# Shaping a minibinder against an AcrR family regulator

The target was an AcrR family transcriptional regulator from Actinomycetes.

Target sequence: MPGRPRDPALDAAILRATFEFVEEEGYRRLSIEGIAARSGVHKQAIYRRYRSKGELVLAALGRFAAERLPTPDTGSLRDDLVTLLTATFAAQRGASGQLNRALAVEALQDERFAARLWTELIEPRRAVVRAMIDRAAERGEITGANPDFFVDLVYGPMWYRLLFDIPALDDSYAARLADTVLAAARGPRTA

Starting minibinder sequence: MSEDDLFDALLEAAADAGVIDDRDDDESFERAVEIIREMQAIYDRYGGDPERFAEELRRLFEKHR

All structures and changes in binding described here were predicted by computation, and none was measured.

## The start of helix 2

The E30->D variant's predicted engagement with the target faded relative to the starting design. Binder E30, in helix 2, had rested against target S52, and with aspartate there the binder could not be placed reliably on the target. The swap kept the negative charge but shortened the side chain by a methylene group. Lost reach may have mattered, as may aspartate's lower tendency to form a helix. The starting sequence remained the working design.

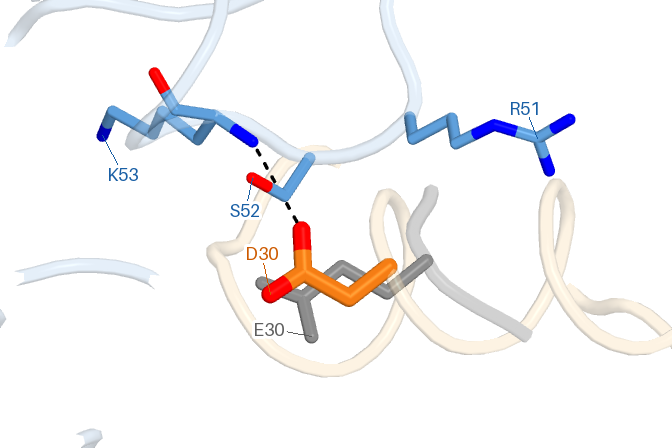
The E30->D swap near target R51, S52 and K53, with the old side chain in gray, the new one in orange and the target's residues in blue. Throughout, dashed lines are the polar contacts of just the one model drawn; the text goes by what most predictions agree on, which may be fewer bonds.

Predicted binding after D26->K was better than that of the working design. Binder D26, early in helix 2, had lain against target K53 and formed a salt bridge with it. The lysine paired with target E106 instead, and the binder shifted on the target. In helix 1, binder D4 left target R48 to touch H42 and hydrogen bond to Q44, while binder F7 exchanged its contact with target Y47 for one with Q44.

Either charge could thus find a partner from position 26, and the gain may have come from the new seating as much as from the new salt bridge. K26 was carried forward.

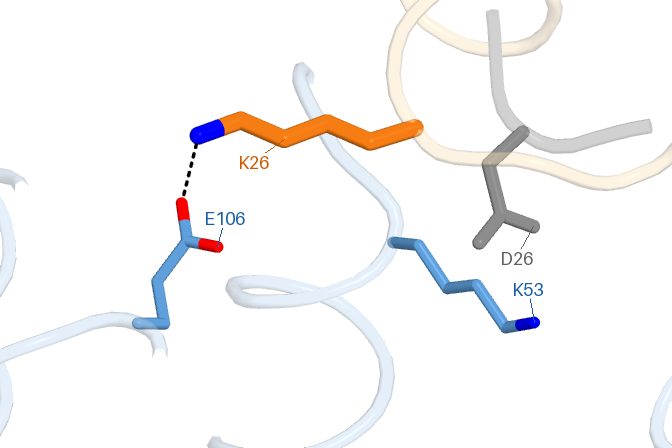
The D26->K swap with target K53 and E106.

## The helix faces around target Y47

The modelled interaction between the target and the L11->Y variant suffered. In the working design, binder L11 in helix 1 had sat against target K43 and Y47. Tyrosine brought a larger, flatter side chain with a polar tip, but no dependable model of the complex emerged, so there were no new contacts to explain the loss in this background. The swap was set aside.

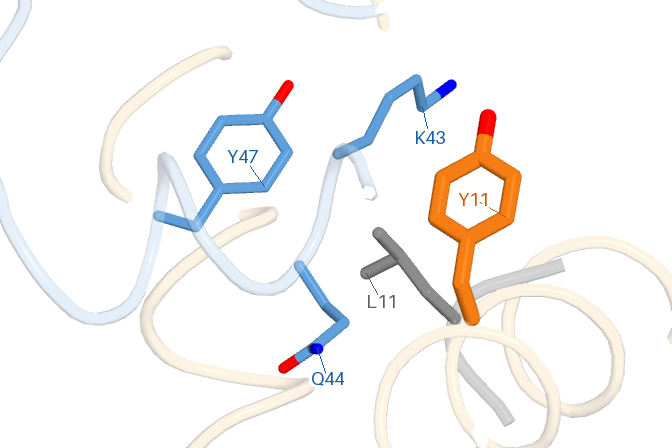
The L11->Y variant laid onto the earlier design's pose, with target K43, Q44 and Y47.

Once A9->L/F29->L/V33->I was introduced, the design became a far weaker binder in the prediction. Binder A9 in helix 1 had made no lasting contact with the target. In helix 2, binder F29 had nestled among target I32, Y47, Y50, R51, S52 and K53, and binder V33 had touched target Y47 and R51.

The variant's position on the target was uncertain. All three swaps kept their sites hydrophobic, which suggests that a change of shape was the trouble, either at the interface or within the binder. No single swap could be blamed, and none was kept.

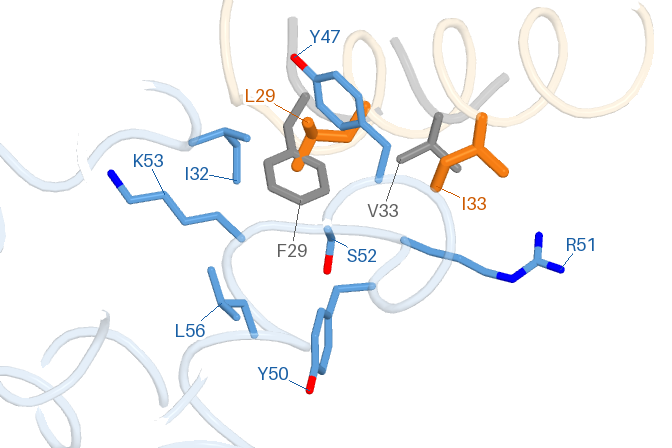
The F29->L/V33->I swaps with target I32, Y47, Y50, R51, S52, K53 and L56.

## The loop and its flanking helices

With D24->E, computed binding deteriorated sharply relative to the working design. Binder D24, in the loop between the helices, had leaned on target S31 and hydrogen bonded to the backbone of target I32, while its own backbone bonded to target K53. With glutamate, no trustworthy bound arrangement was found. The charge was unchanged, so the extra length may have fitted poorly with the way this particular design sat on the target. The working design stayed as it was.

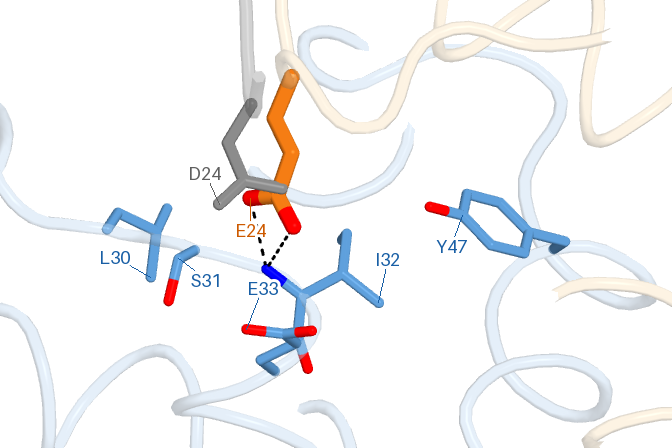
The D24->E swap with target L30, S31, I32, E33 and Y47.

Predicted affinity following D8->T/D24->E/R37->D turned out higher. Binder R37 in helix 2 had no stable partner in the working design, whereas D37 formed a salt bridge with target R51. In helix 1, binder D8 had hydrogen bonded to target H42 and the backbone of Q44; T8 gave up those bonds but still touched H42. Binder E24 retained the contacts with target S31 and the I32 backbone, though not the bond to K53.

Elsewhere, binder E3 gained salt bridges with target R4 and R48. Binder D4 left target H42 and now bonded to Q44 through its own backbone instead of its side chain. Replacing a positive charge with a negative one beside target R51 is a plausible source of the gain, but that swap was never tested alone. All three swaps were carried forward, including the one at position 24 that had been so costly by itself.

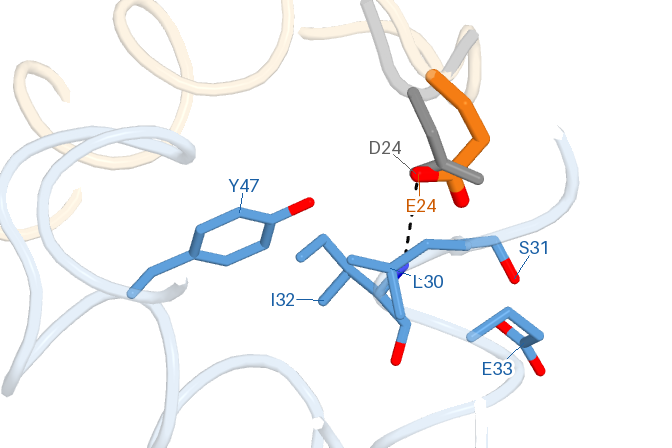
The D24->E swap of the D8->T/D24->E/R37->D variant, with target L30, S31, I32, E33 and Y47.

The L11->Y/I36->M variant's engagement with the target was predicted to intensify. Binder L11 had by now been touching target K43, Q44 and Y47, and the tyrosine kept those neighbours while extending to H42. In helix 2, binder I36 had met target Q44, Y47 and R48; the unbranched, more flexible methionine met only Q44 and R48. Hydrogen bonds appeared from binder D4 to target Q44 and from binder E12 to target H42. Meanwhile binder K26 lost its salt bridge with target E106, and binder F29 lost touch with target Y50.

Closer contact between helix 1 and the target's H42 to Q44 stretch may have outweighed those losses. Since the tyrosine had lowered predicted binding earlier, its fit probably depended on M36, on the swaps adopted in between, or on both. This variant became the working design.

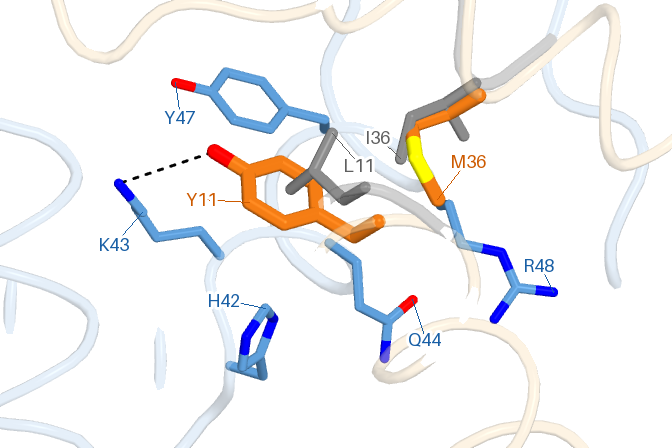
The L11->Y/I36->M swaps with target H42, K43, Q44, Y47 and R48.

Modelled binding after D22->P was worse than that of the working design. Binder D22 in the loop had only grazed target K43, and the proline made no persistent contact. So faint a contact explains little. Proline may have restricted the loop's backbone unfavorably, or the acid may have offered a loose attraction to the lysine. D22 was retained.

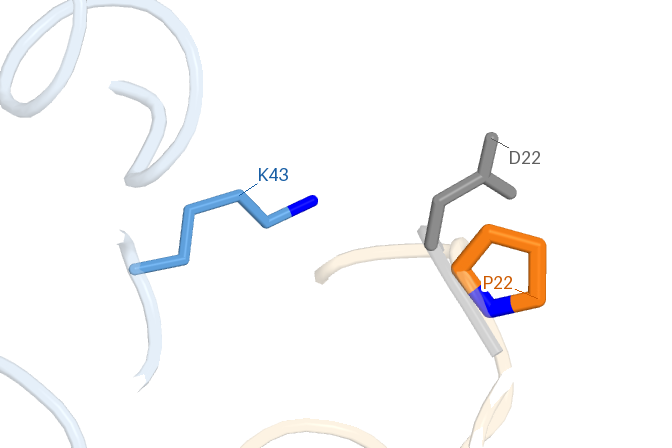
The D22->P swap with target K43.

## The surface facing target R4, R48 and R51

The predicted interaction between the target and the V33->I/D37->E variant suffered badly. Both swaps lay in helix 2, and both preserved the old contacts: binder I33 still touched target Y47 and R51, and binder E37 still formed a salt bridge with R51. Binder D4 traded a hydrogen bond to target Q44 for a salt bridge with R48, and binder D22 gained one with target K43.

These contacts do not account for so large a drop. Each side chain grew by a carbon, which perhaps disturbed a close fit around target R51. Despite its added salt bridges, the variant was dropped.

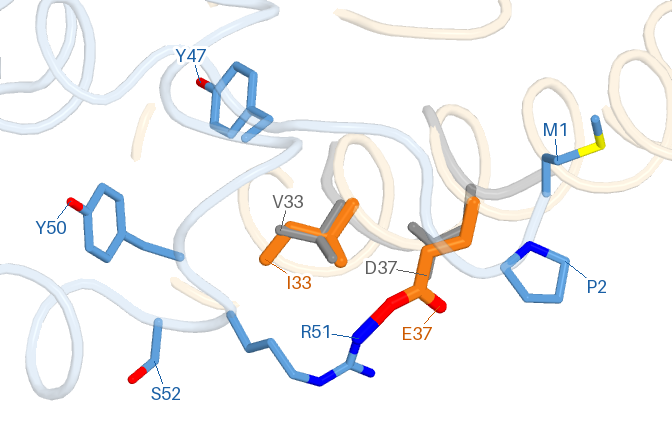
The V33->I/D37->E swaps with target M1, P2, Y47, Y50, R51 and S52.

Once F7->A/E30->N/D37->P was introduced, the design was expected to bind far more weakly. Binder F7 in helix 1 had lain against target R48, binder D37 had paired with target R51, and binder E30 no longer had a regular partner. The variant settled into no credible position on the target.

Alanine removed an aromatic surface suited to lying along an arginine. Proline removed a charge and, lacking a backbone amide hydrogen, could also have distorted helix 2. Either might have contributed, though the three swaps could not be separated. None was adopted.

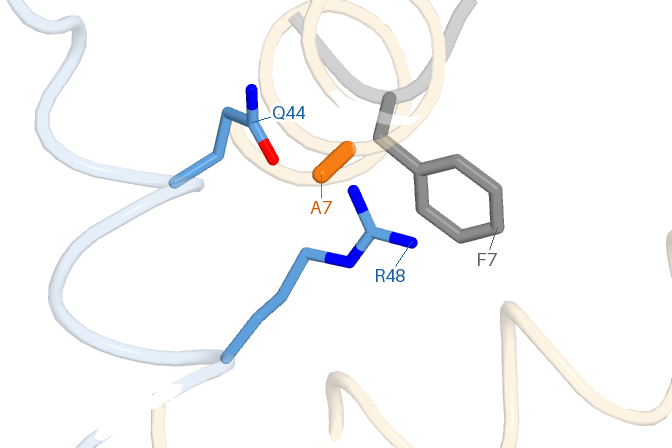
The F7->A swap with target Q44 and R48, the variant being laid onto the earlier design's pose.

For E3->Y/F29->E, predicted binding deteriorated greatly relative to the working design. Binder E3 in helix 1 had formed salt bridges with target R4 and R48. The tyrosine instead rested on target R4, P5 and R48 and hydrogen bonded to R48. Binder F29 had touched target I32, Y47, R51, S52 and K53, whereas the glutamate reached only Y47.

Binder E24 also slipped off target S31 and came close to the like charge of target E33. Binder D4 lost a hydrogen bond to target Q44 and paired with R48, and binder D22 paired with target K43. Placing a carboxylate in the partly hydrophobic site of F29 was probably costly, but removing the charge at position 3 may have shared the blame. Both swaps were discarded.

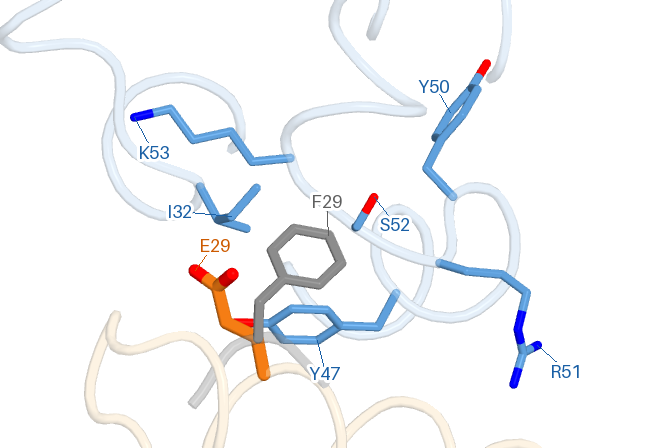
The F29->E swap with target I32, Y47, Y50, R51, S52 and K53.

Computed affinity following E3->D turned out essentially unchanged. The shorter acid at binder position 3 held the salt bridge with target R4 but lost the one with R48. This suggests that the link to R48 was dispensable, at least while the pairing with R4 survived. The working design kept E3.

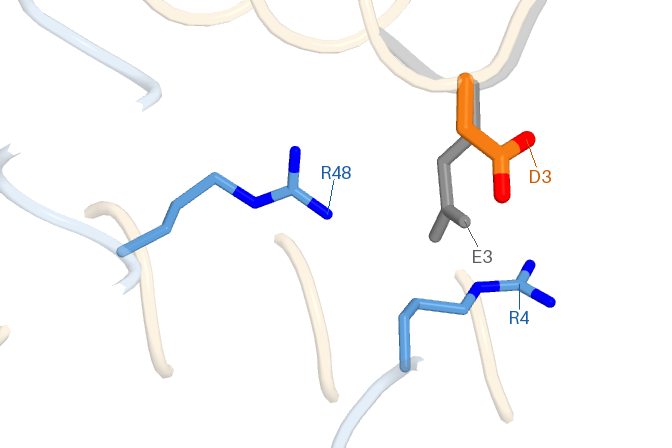
The E3->D swap with target R4 and R48.

## The aromatic side chains and their neighbours

The F7->H/Y11->M/V33->W variant's modelled engagement with the target faded steeply. Binder F7 had covered target R48, binder Y11 had spanned target H42, K43, Q44 and Y47, and binder V33 had fitted against target Y47 and R51. The new complex was too uncertain for its contacts to be read. Tryptophan may have been too bulky for the valine's place, in keeping with the poor showing of both I33 variants, but position 33 was never changed alone. The altered side chains on helix 1 could also have been responsible. The working design stood.

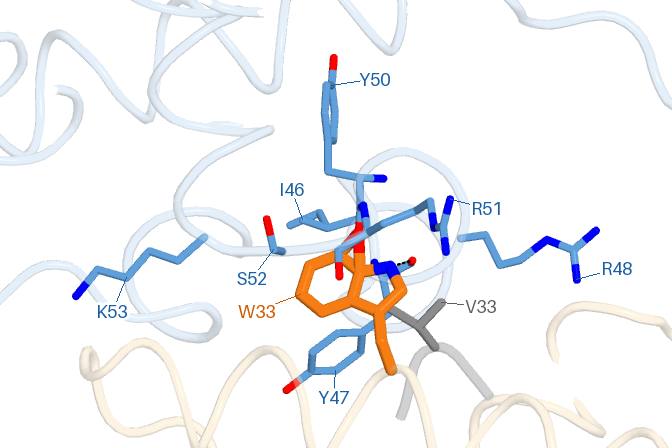
The V33->W swap with target I46, Y47, R48, Y50, R51, S52 and K53.

Predicted binding after F29->V was about on par with that of the working design. The valine in helix 2 touched only target Y47, giving up the ring's contacts with I32, R51, S52 and K53. A residue with many neighbours is therefore not necessarily essential. Binder E29 had been reduced to the same contact, so the large loss in that earlier variant more likely arose from its charge or its companion swap than from the missing ring. F29 stayed.

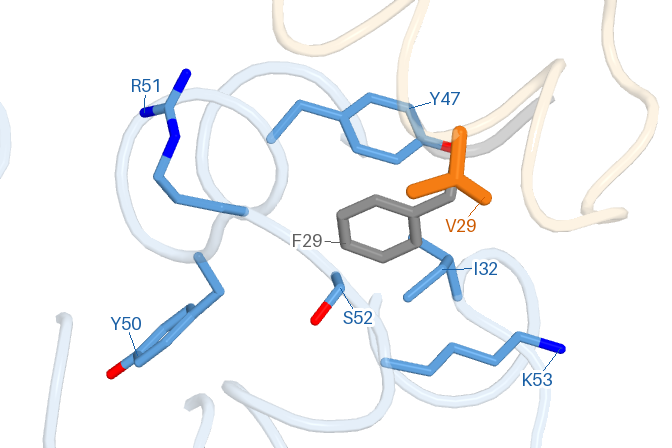
The F29->V swap with target I32, Y47, Y50, R51, S52 and K53.

The computed interaction between the target and the F7->Y/T8->I/E12->D variant suffered heavily. Along helix 1, binder F7 had pressed against target R48, binder T8 had touched target H42 and by now hydrogen bonded to Q44, and binder E12 had hydrogen bonded to H42. No convincing placement was obtained for the variant. Isoleucine lacks threonine's hydroxyl, aspartate has less reach than glutamate, and tyrosine adds a polar group to the ring, so together they may have upset the hydrogen bonding along this face. The swaps were not kept.

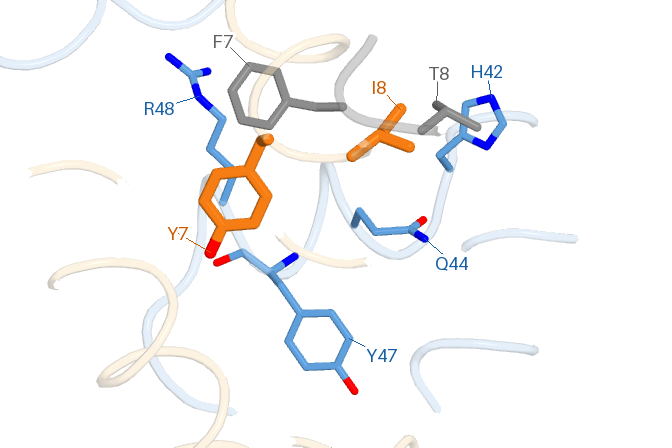
The F7->Y/T8->I swaps with target H42, Q44, Y47 and R48.

## The interface as a whole

The best design overall carried D8->T/L11->Y/D24->E/D26->K/I36->M/R37->D. It was predicted to bind far better than the starting design, and its interface was modelled with confidence.

Final sequence: MSEDDLFTALYEAAADAGVIDDREDKESFERAVEIMDEMQAIYDRYGGDPERFAEELRRLFEKHR

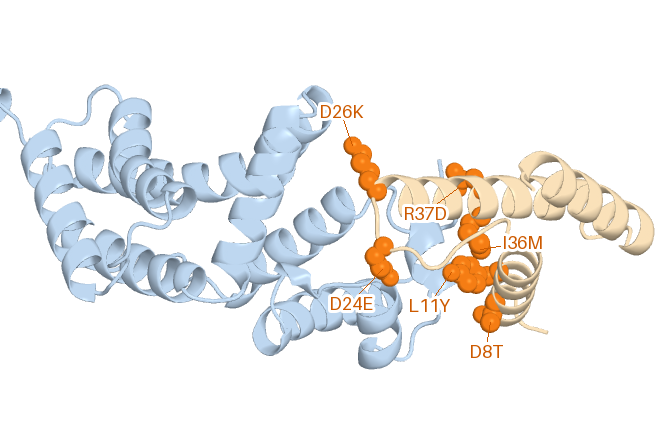
The whole final complex, with the target in pale blue, the binder in pale orange and the side chains that differ from the start as orange spheres.

The predictions favored acidic side chains facing the target's arginines: glutamate or aspartate at binder position 3 for target R4, and aspartate at position 37 for target R51. Binder Q40 added hydrogen bonds to target R4 and R48. Against target H42 and Q44, the favored design offered the polar side chains of D4, T8 and E12, while its loop residue E24 bonded to the backbone of target I32. Lysine was preferred to aspartate at binder position 26, although its salt bridge did not last.

The packing came from binder F7 on target R48, binder Y11 across target H42 to Q44 and Y47, and binder M36 on target Q44 and R48. The small binder residues A32 and V33 lay against target Y47, as did position 29, where the hydrophobic phenylalanine and valine served about equally. Binder Y11 and E24 were favored only in combination with other swaps.

The predictions disfavored proline at binder position 22 and, in the starting design, aspartate at 30. Less certainly, because the swaps came in groups, they argued against a larger side chain at 33, an acid at 29, glutamate or proline at 37, and replacing F7.